# Replacements in a minibinder against phosphonoacetate hydrolase

The target was bacterial phosphonoacetate hydrolase, possibly a single domain of it.

Target sequence: MTCGHEWAREEEAPAGRIVKDAHGNVLTDGDCVVLIKDLPLKGAQVLKGGTKTKPIRLVDGDHEISCKIDGMAVGLKACFVRKA

Starting binder: DNNMSLEELYELSEEYAKEYEEILNARSEYEYTISVAIEEDDDDPDYYVLSAAVFKRKKGEKESYIDAYYEVKFREGEAYDALESVINFFESLV

All structures here were predicted, and every binding outcome was computed from those models rather than measured.

## Round 1: S64L

Ser64, in the binder's third strand, was replaced with leucine. Its contacts were unknown, since the starting design could not be placed reliably on the target. With S64L in place, the target was predicted to be engaged better, and the replacement was kept.

The Leu64 backbone hydrogen-bonded to the backbones of target Ala73 and Gly75, as paired strands do. Those bonds do not involve the side chain, so leucine may have helped indirectly by favoring an extended strand.

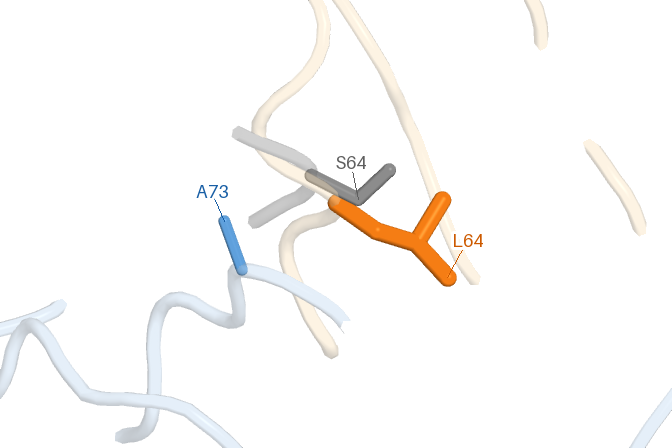
S64L beside target Ala73, with the old side chain in gray, the new one in orange and the target in blue. Each close-up shows one of several predicted models, with close polar atoms joined by dashes; the text goes by what most predictions agree on, which may be fewer bonds.

## Round 2: S35G and E39R

In the binder's first strand, Ser35 had rested against target Pro40 and Leu41, while Glu39 had touched target Val46 and formed a salt bridge with target Lys48. The predicted effect of S35G and E39R on binding was strongly positive, and both joined S64L in the best design so far.

Gly35 only grazed target Pro40, Leu41 and Lys42, and Arg39 hardly reached target Asp38. Binder Glu21 gained contact with target Lys42, while binder Tyr10, Asp42 and Ser51 lost contacts. These changes do not readily explain so large a gain. The target loop may have settled differently against the sheet, but neither replacement was tested alone.

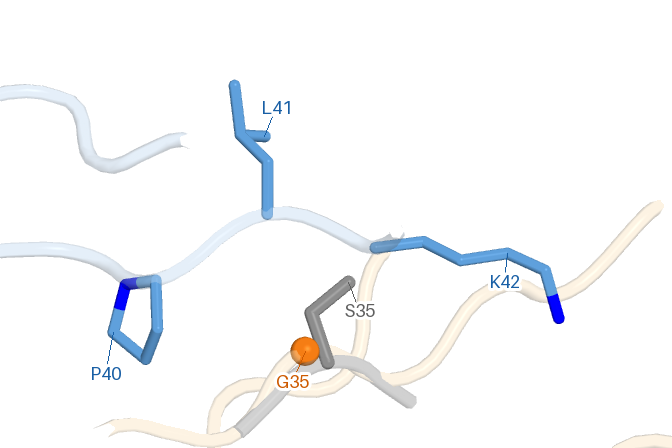
S35G with target Pro40, Leu41 and Lys42.

## Round 3: E63I

Binder Glu63, in the third strand, had lain along target Ala73, Val74 and Gly75, hydrogen-bonding to the target's Ser66 and Gly75 backbone. Against the target, E63I made for an essentially unchanged binder in the prediction, and it was not kept.

Ile63 retained contact with target Ala73 and Val74 but gave up the hydrogen bonds, suggesting that those bonds were dispensable.

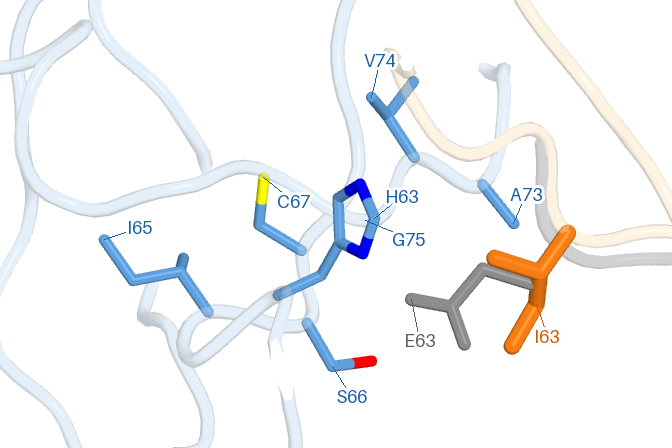
E63I among target Ser66, Ala73, Val74 and Gly75.

## Round 4: S51V and I66F

Binder Ser51, in the second strand, had only brushed target Pro40. Binder Ile66, in the third, had sat against target Leu39, Leu76 and Phe80, its backbone paired with target Gly75. In the S51V and I66F variant, the modelled interaction with the target was preserved, and the best design so far stood.

Val51 met target Pro40, and binder Ala53 reached target Leu39. Phe66 kept isoleucine's partners and added a backbone hydrogen bond to target His63. This hydrophobic patch apparently accepted a larger side chain without rewarding it.

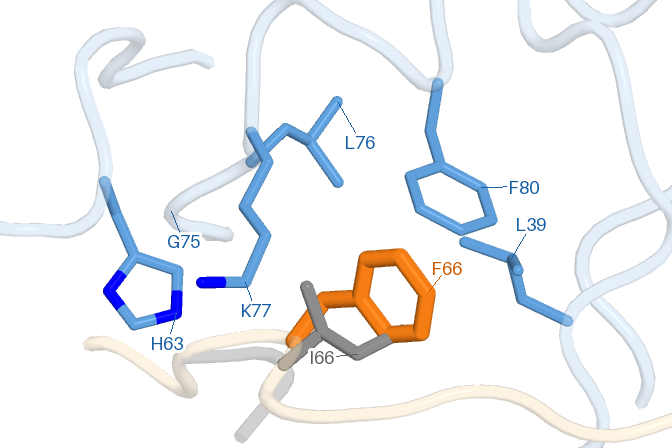
I66F with target Leu39, His63, Leu76 and Phe80.

## Round 5: T33K and I66T

Thr33, in the binder's first strand, had leaned on target Lys42, and binder Ile66 had covered target Leu39, Leu76 and Phe80. The predicted outcome of T33K and I66T for engagement of the target was a loss, so both were dropped.

Lys33 scarcely met target Lys42. Thr66 added hydrogen bonds to the backbones of target Gly75 and Lys77 but lost target Leu39, which binder Ala53 now touched. Either a small polar residue on a greasy patch or a lysine near another lysine could have caused the decline.

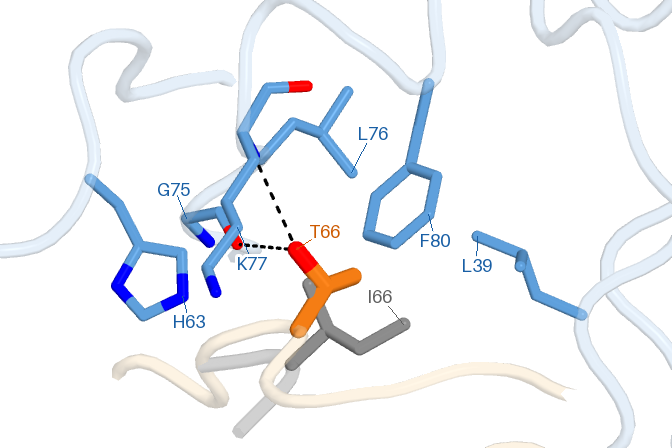
I66T with target Leu39, Gly75, Leu76, Lys77 and Phe80.

## Round 6: Y65F

Binder Tyr65, in the third strand, had lain against target His63. The Y65F variant was predicted to leave this binder about as able to bind the target as before, and it was set aside.

Phe65 still met target His63 and also touched target Gly75, so the tyrosine hydroxyl probably contributed little.

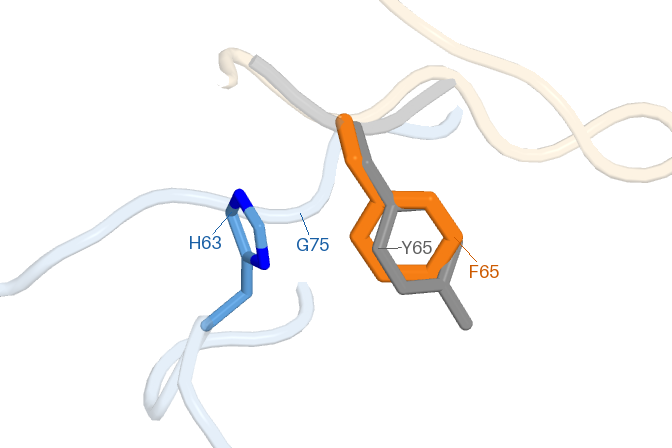
Y65F next to target His63 and Gly75.

## Round 7: I34Q

Ile34, in the binder's first strand, had made only glancing contact with target Lys42. With I34Q in place, the target was modelled as engaged about as well as by the best design so far, which was retained.

Gln34 was just as peripheral, which may explain the tolerance. Binder Glu21 and Thr33 stopped packing against target Lys42, and binder Ser51 gained contact with target Pro40.

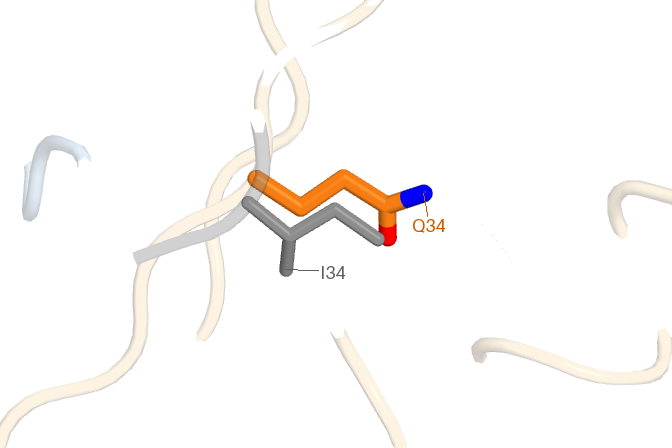
I34Q, with no target residue near enough to be drawn.

## Round 8: A53V, F55L, L64F and Y65L

In the binder's second strand, Ala53 had touched target Pro40 and Phe55 had touched target Leu41. Binder Leu64 had paired with target Ala73 and Gly75, and binder Tyr65 had met target His63. The computed effect of the four replacements on binding was negative, and none was kept.

All four positions held their partners, and Val53 added target Leu39. Binder Ile66 and Asp67 gained contacts, while binder Glu21 lost its packing against target Lys42. The contacts do not explain the loss well, although removing the aromatic rings at 55 and 65 may have loosened the fit.

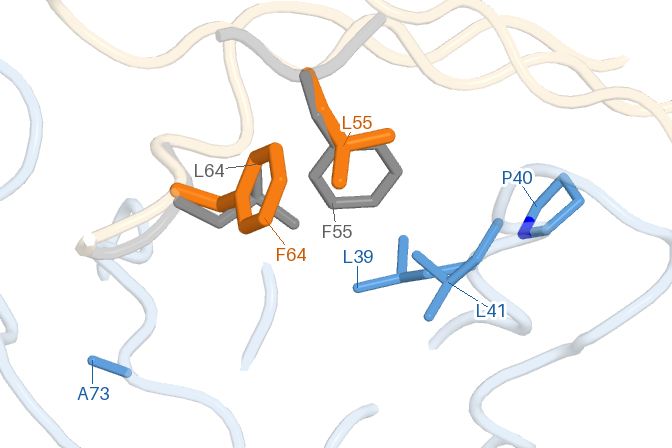
L64F and F55L with target Leu39, Pro40, Leu41 and Ala73.

## Round 9: A53G

The methyl group of binder Ala53 had rested on target Pro40. Against the target, A53G made for a binder of much the same predicted strength, and it was not adopted.

Gly53 nearly lost touch with target Pro40, but binder Ser51 and Tyr69 now met that ring, and the binder's Asp67 backbone bonded to target Lys77. These neighbors may have compensated for the missing methyl.

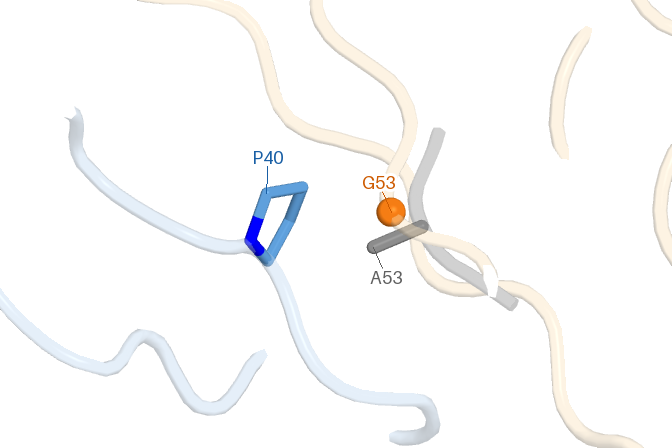
A53G beside target Pro40.

## Round 10: A37I

Ala37, in the binder's first strand, had also sat against target Pro40. In the A37I variant, the predicted interaction with the target was preserved, and alanine stayed.

Ile37 reached target Val46 as well as Pro40, and binder Phe55 picked up target Leu47. Extra hydrophobic contact here evidently counted for little.

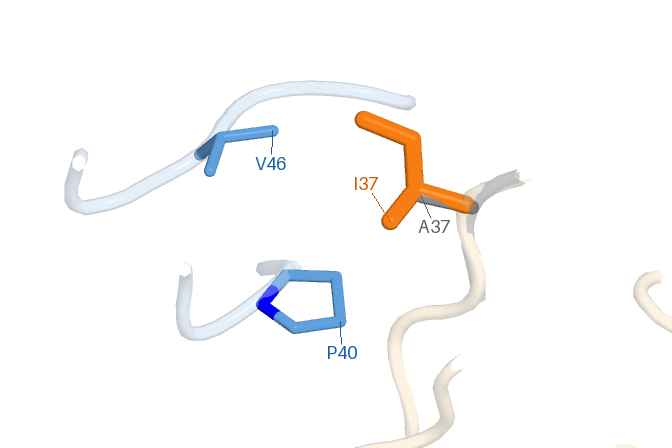
A37I with target Pro40 and Val46, the old binder overlaid on the new pose.

## Round 11: E21P, I34P, F55Y and E63A

Glu21, in the binder's first helix, had formed a salt bridge with target Lys42, which binder Ile34 only skimmed. Binder Phe55 had met target Leu41, and binder Glu63 had contacted target Ser66 and Ala73 through Gly75. The computed outcome of these replacements for engagement of the target was a large loss, and all were discarded.

Pro21 had no stable target contact, Pro34 stayed marginal, and Ala63 only grazed target Ala73. Tyr55 added packing and a hydrogen bond at target Pro40, while binder Ala37 lost that residue. Proline lacks a backbone NH and may have disturbed the helix or first strand, though the lost side-chain contacts could also have mattered.

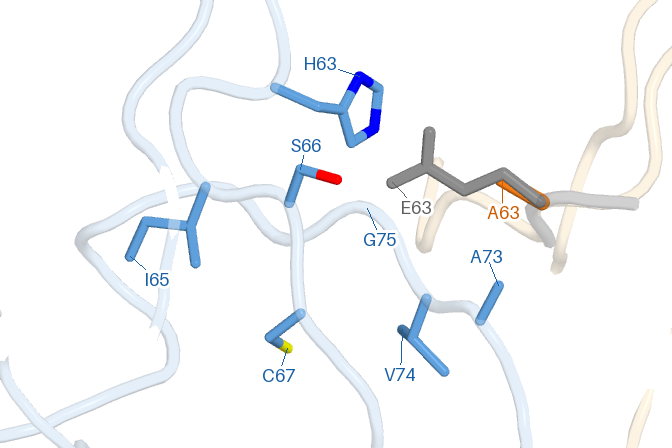
E63A among target Ser66, Ala73, Val74 and Gly75.

## Round 12: A52Q

Binder Ala52, in the second strand, had been at the fringe of target Pro40. The A52Q variant was expected to leave this binder about equally able to bind the target, and it was not carried forward.

Gln52 remained at the fringe, while binder Ala53 gained target Leu39. Side chains alternate along a strand, so position 52 probably faced away from the surface used by 51 and 53.

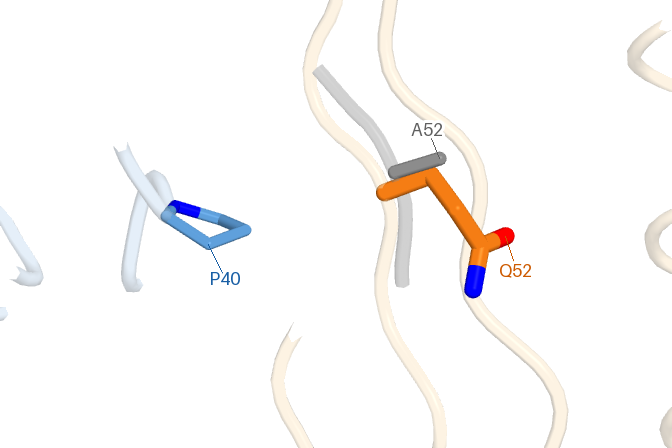
A52Q near target Pro40.

## Round 13: F55W

Binder Phe55, which had contacted only target Leu41, was replaced with tryptophan. With F55W in place, the target was predicted to be engaged better than by the best design so far, and the replacement was kept.

Trp55 spread across target Leu39, Leu41 and Leu47 and hydrogen-bonded to the backbone of target Pro40. Elsewhere, binder Ser51 met target Pro40, and binder Asp67 came near the like-charged target Asp62. The indole likely suited this loop by combining a broad surface for the leucines with an NH for a backbone carbonyl.

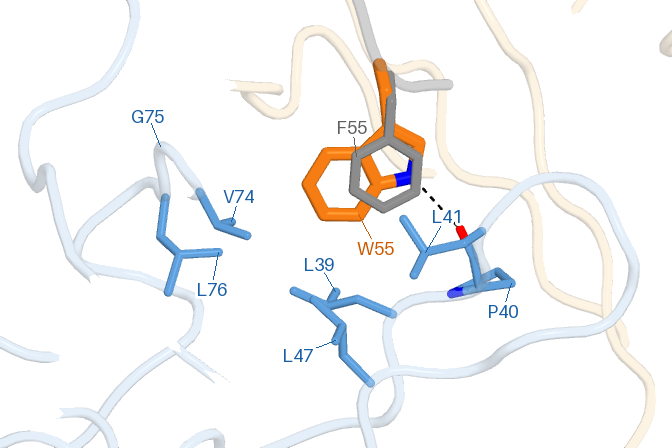
F55W with target Leu39, Pro40, Leu41 and Leu47.

## Round 14: A37H

Binder Ala37, still against target Pro40, was replaced with histidine. The modelled effect of A37H on binding was neutral, so it was left out.

His37 touched target Pro40 and Val46, while binder Ser51 slipped off that proline. As with isoleucine, reaching target Val46 seemed to bring no net benefit.

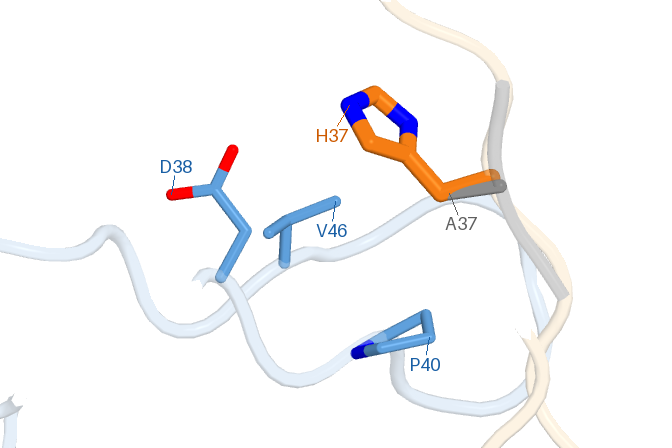
A37H with target Asp38, Pro40 and Val46.

## Round 15: K18N and W55Y

Lys18, in the binder's first helix, had made no lasting target contact. Binder Trp55 had spanned target Leu39, Leu41 and Leu47 and bonded to target Pro40. Against the target, K18N with W55Y made for a worse predicted binder, and the pair was rejected.

Asn18 hydrogen-bonded to target Lys42. Tyr55 bonded to the backbones of target Leu39 and Pro40, but among the leucines it packed against only Leu41. Binder Lys56 also lost a salt bridge to target Asp62. The new hydrogen bonds probably failed to repay the lost hydrophobic coverage, although W55Y was not isolated.

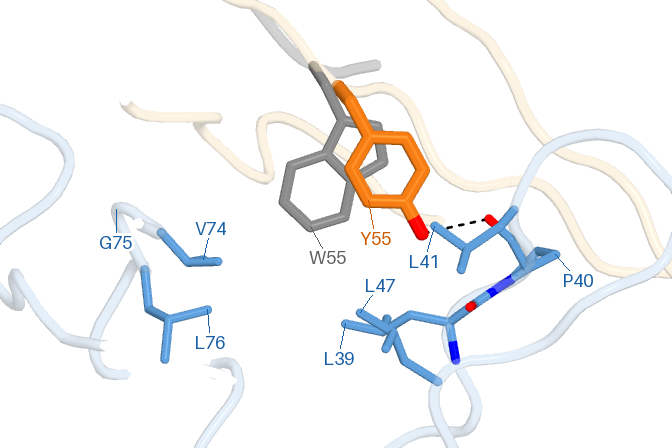
W55Y with target Leu39, Pro40, Leu41 and Leu47.

## Round 16: Y10W, S51R, A52S and E63W

Tyr10, in the binder's first helix, had brushed target Ala44. Binder Ser51 and, faintly, Ala52 had touched target Pro40, and binder Glu63 had contacted target Ser66 and Ala73 through Gly75. In this variant, the computed interaction with the target was preserved, and nothing was carried forward.

Trp10 settled on target Ala44, Arg51 formed a salt bridge with target Asp38, and Ser52 stayed marginal. Trp63 covered target Ser66, Cys67, Ala73 and Val74. Any gains may have been offset, as binder Lys62 approached the like-charged target Lys68 and binder Lys56 lost its bridge to target Asp62.

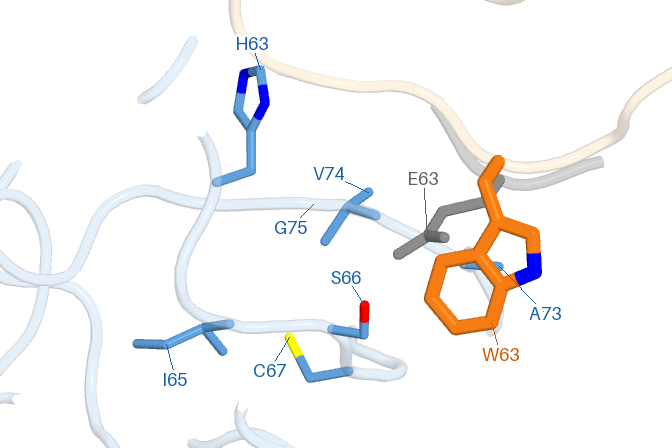
E63W among target Ser66, Cys67, Ala73 and Val74.

## Round 17: K18N, S51I, E63K and I66P

Binder Lys18 had lacked a steady partner, binder Ser51 had touched target Pro40, and binder Glu63 had met target Ser66 and Ala73 through Gly75. Binder Ile66 had contacted target Leu39, Leu76, Lys77 and Phe80 and paired with target Gly75. The predicted outcome of the four replacements for engagement of the target was an improvement, and all were kept.

Asn18 bonded to target Lys42, and Ile51 lay on target Pro40. Lys63 held target Ser66, Ala73 and Val74 despite the nearby positive charge of target Arg57. Pro66 gave up the backbone pairing but nestled among target Leu39, Val74, Leu76 and Phe80, its backbone bonding to target His63. Binder Asp67 left the vicinity of target Asp62 and made a backbone bond to target Lys77. Better nonpolar packing and a stiffer strand may have helped, but no single replacement could be credited.

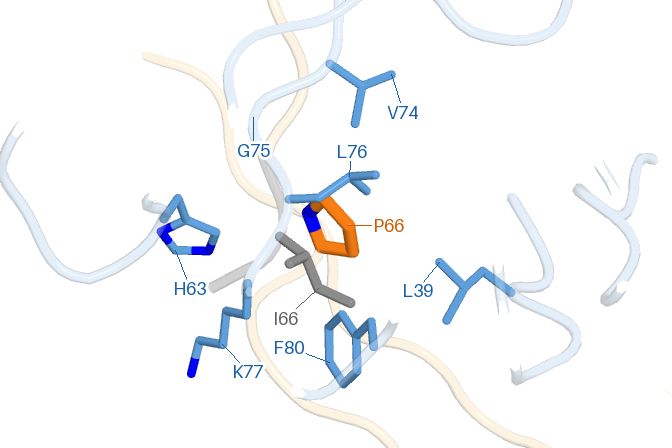
I66P with target Leu39, His63, Val74, Leu76 and Phe80.

## The design with K18N, S35G, E39R, S51I, F55W, E63K, S64L and I66P

Round 17 gave the best design overall, with a confidently modelled interface and far better predicted binding than the start.

Final binder: DNNMSLEELYELSEEYANEYEEILNARSEYEYTIGVAIREDDDDPDYYVLIAAVWKRKKGEKKLYPDAYYEVKFREGEAYDALESVINFFESLV

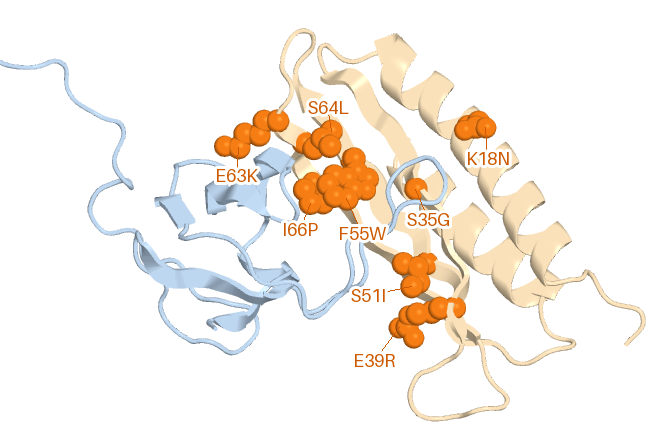
The whole final complex, with the target in pale blue, the binder in pale orange and side chains that differ from the start as orange spheres.

## What this target wanted from a binder

The predictions favored a binder strand paired with target Ala73 and Gly75 through Leu64, with hydrophobic side chains alongside. The clearest side-chain preference was tryptophan at binder position 55, against the target's Leu39 to Leu41 loop. Binder position 66 suited a nonpolar residue facing target Leu39, Leu76 and Phe80, whether isoleucine, phenylalanine or proline.

Binder Gly35 and Arg39 were favored as a pair, with the arginine bridging to target Asp38 in the final model. There, binder Ala37 and Ile51 met target Pro40, binder Asn18, Glu21 and Thr33 surrounded target Lys42, and binder Tyr69 lay against target Lys37, Leu39 and Phe80. Binder position 63 accepted varied side chains large enough to reach target Ala73 and Val74, while extra bulk at 37 or 52 brought nothing.

The predictions argued against leucine or tyrosine at binder position 55, threonine at 66 with lysine at 33, and prolines at 21 and 34 with alanine at 63. Each of those warnings came from replacements made in combination, so none was established for a single residue.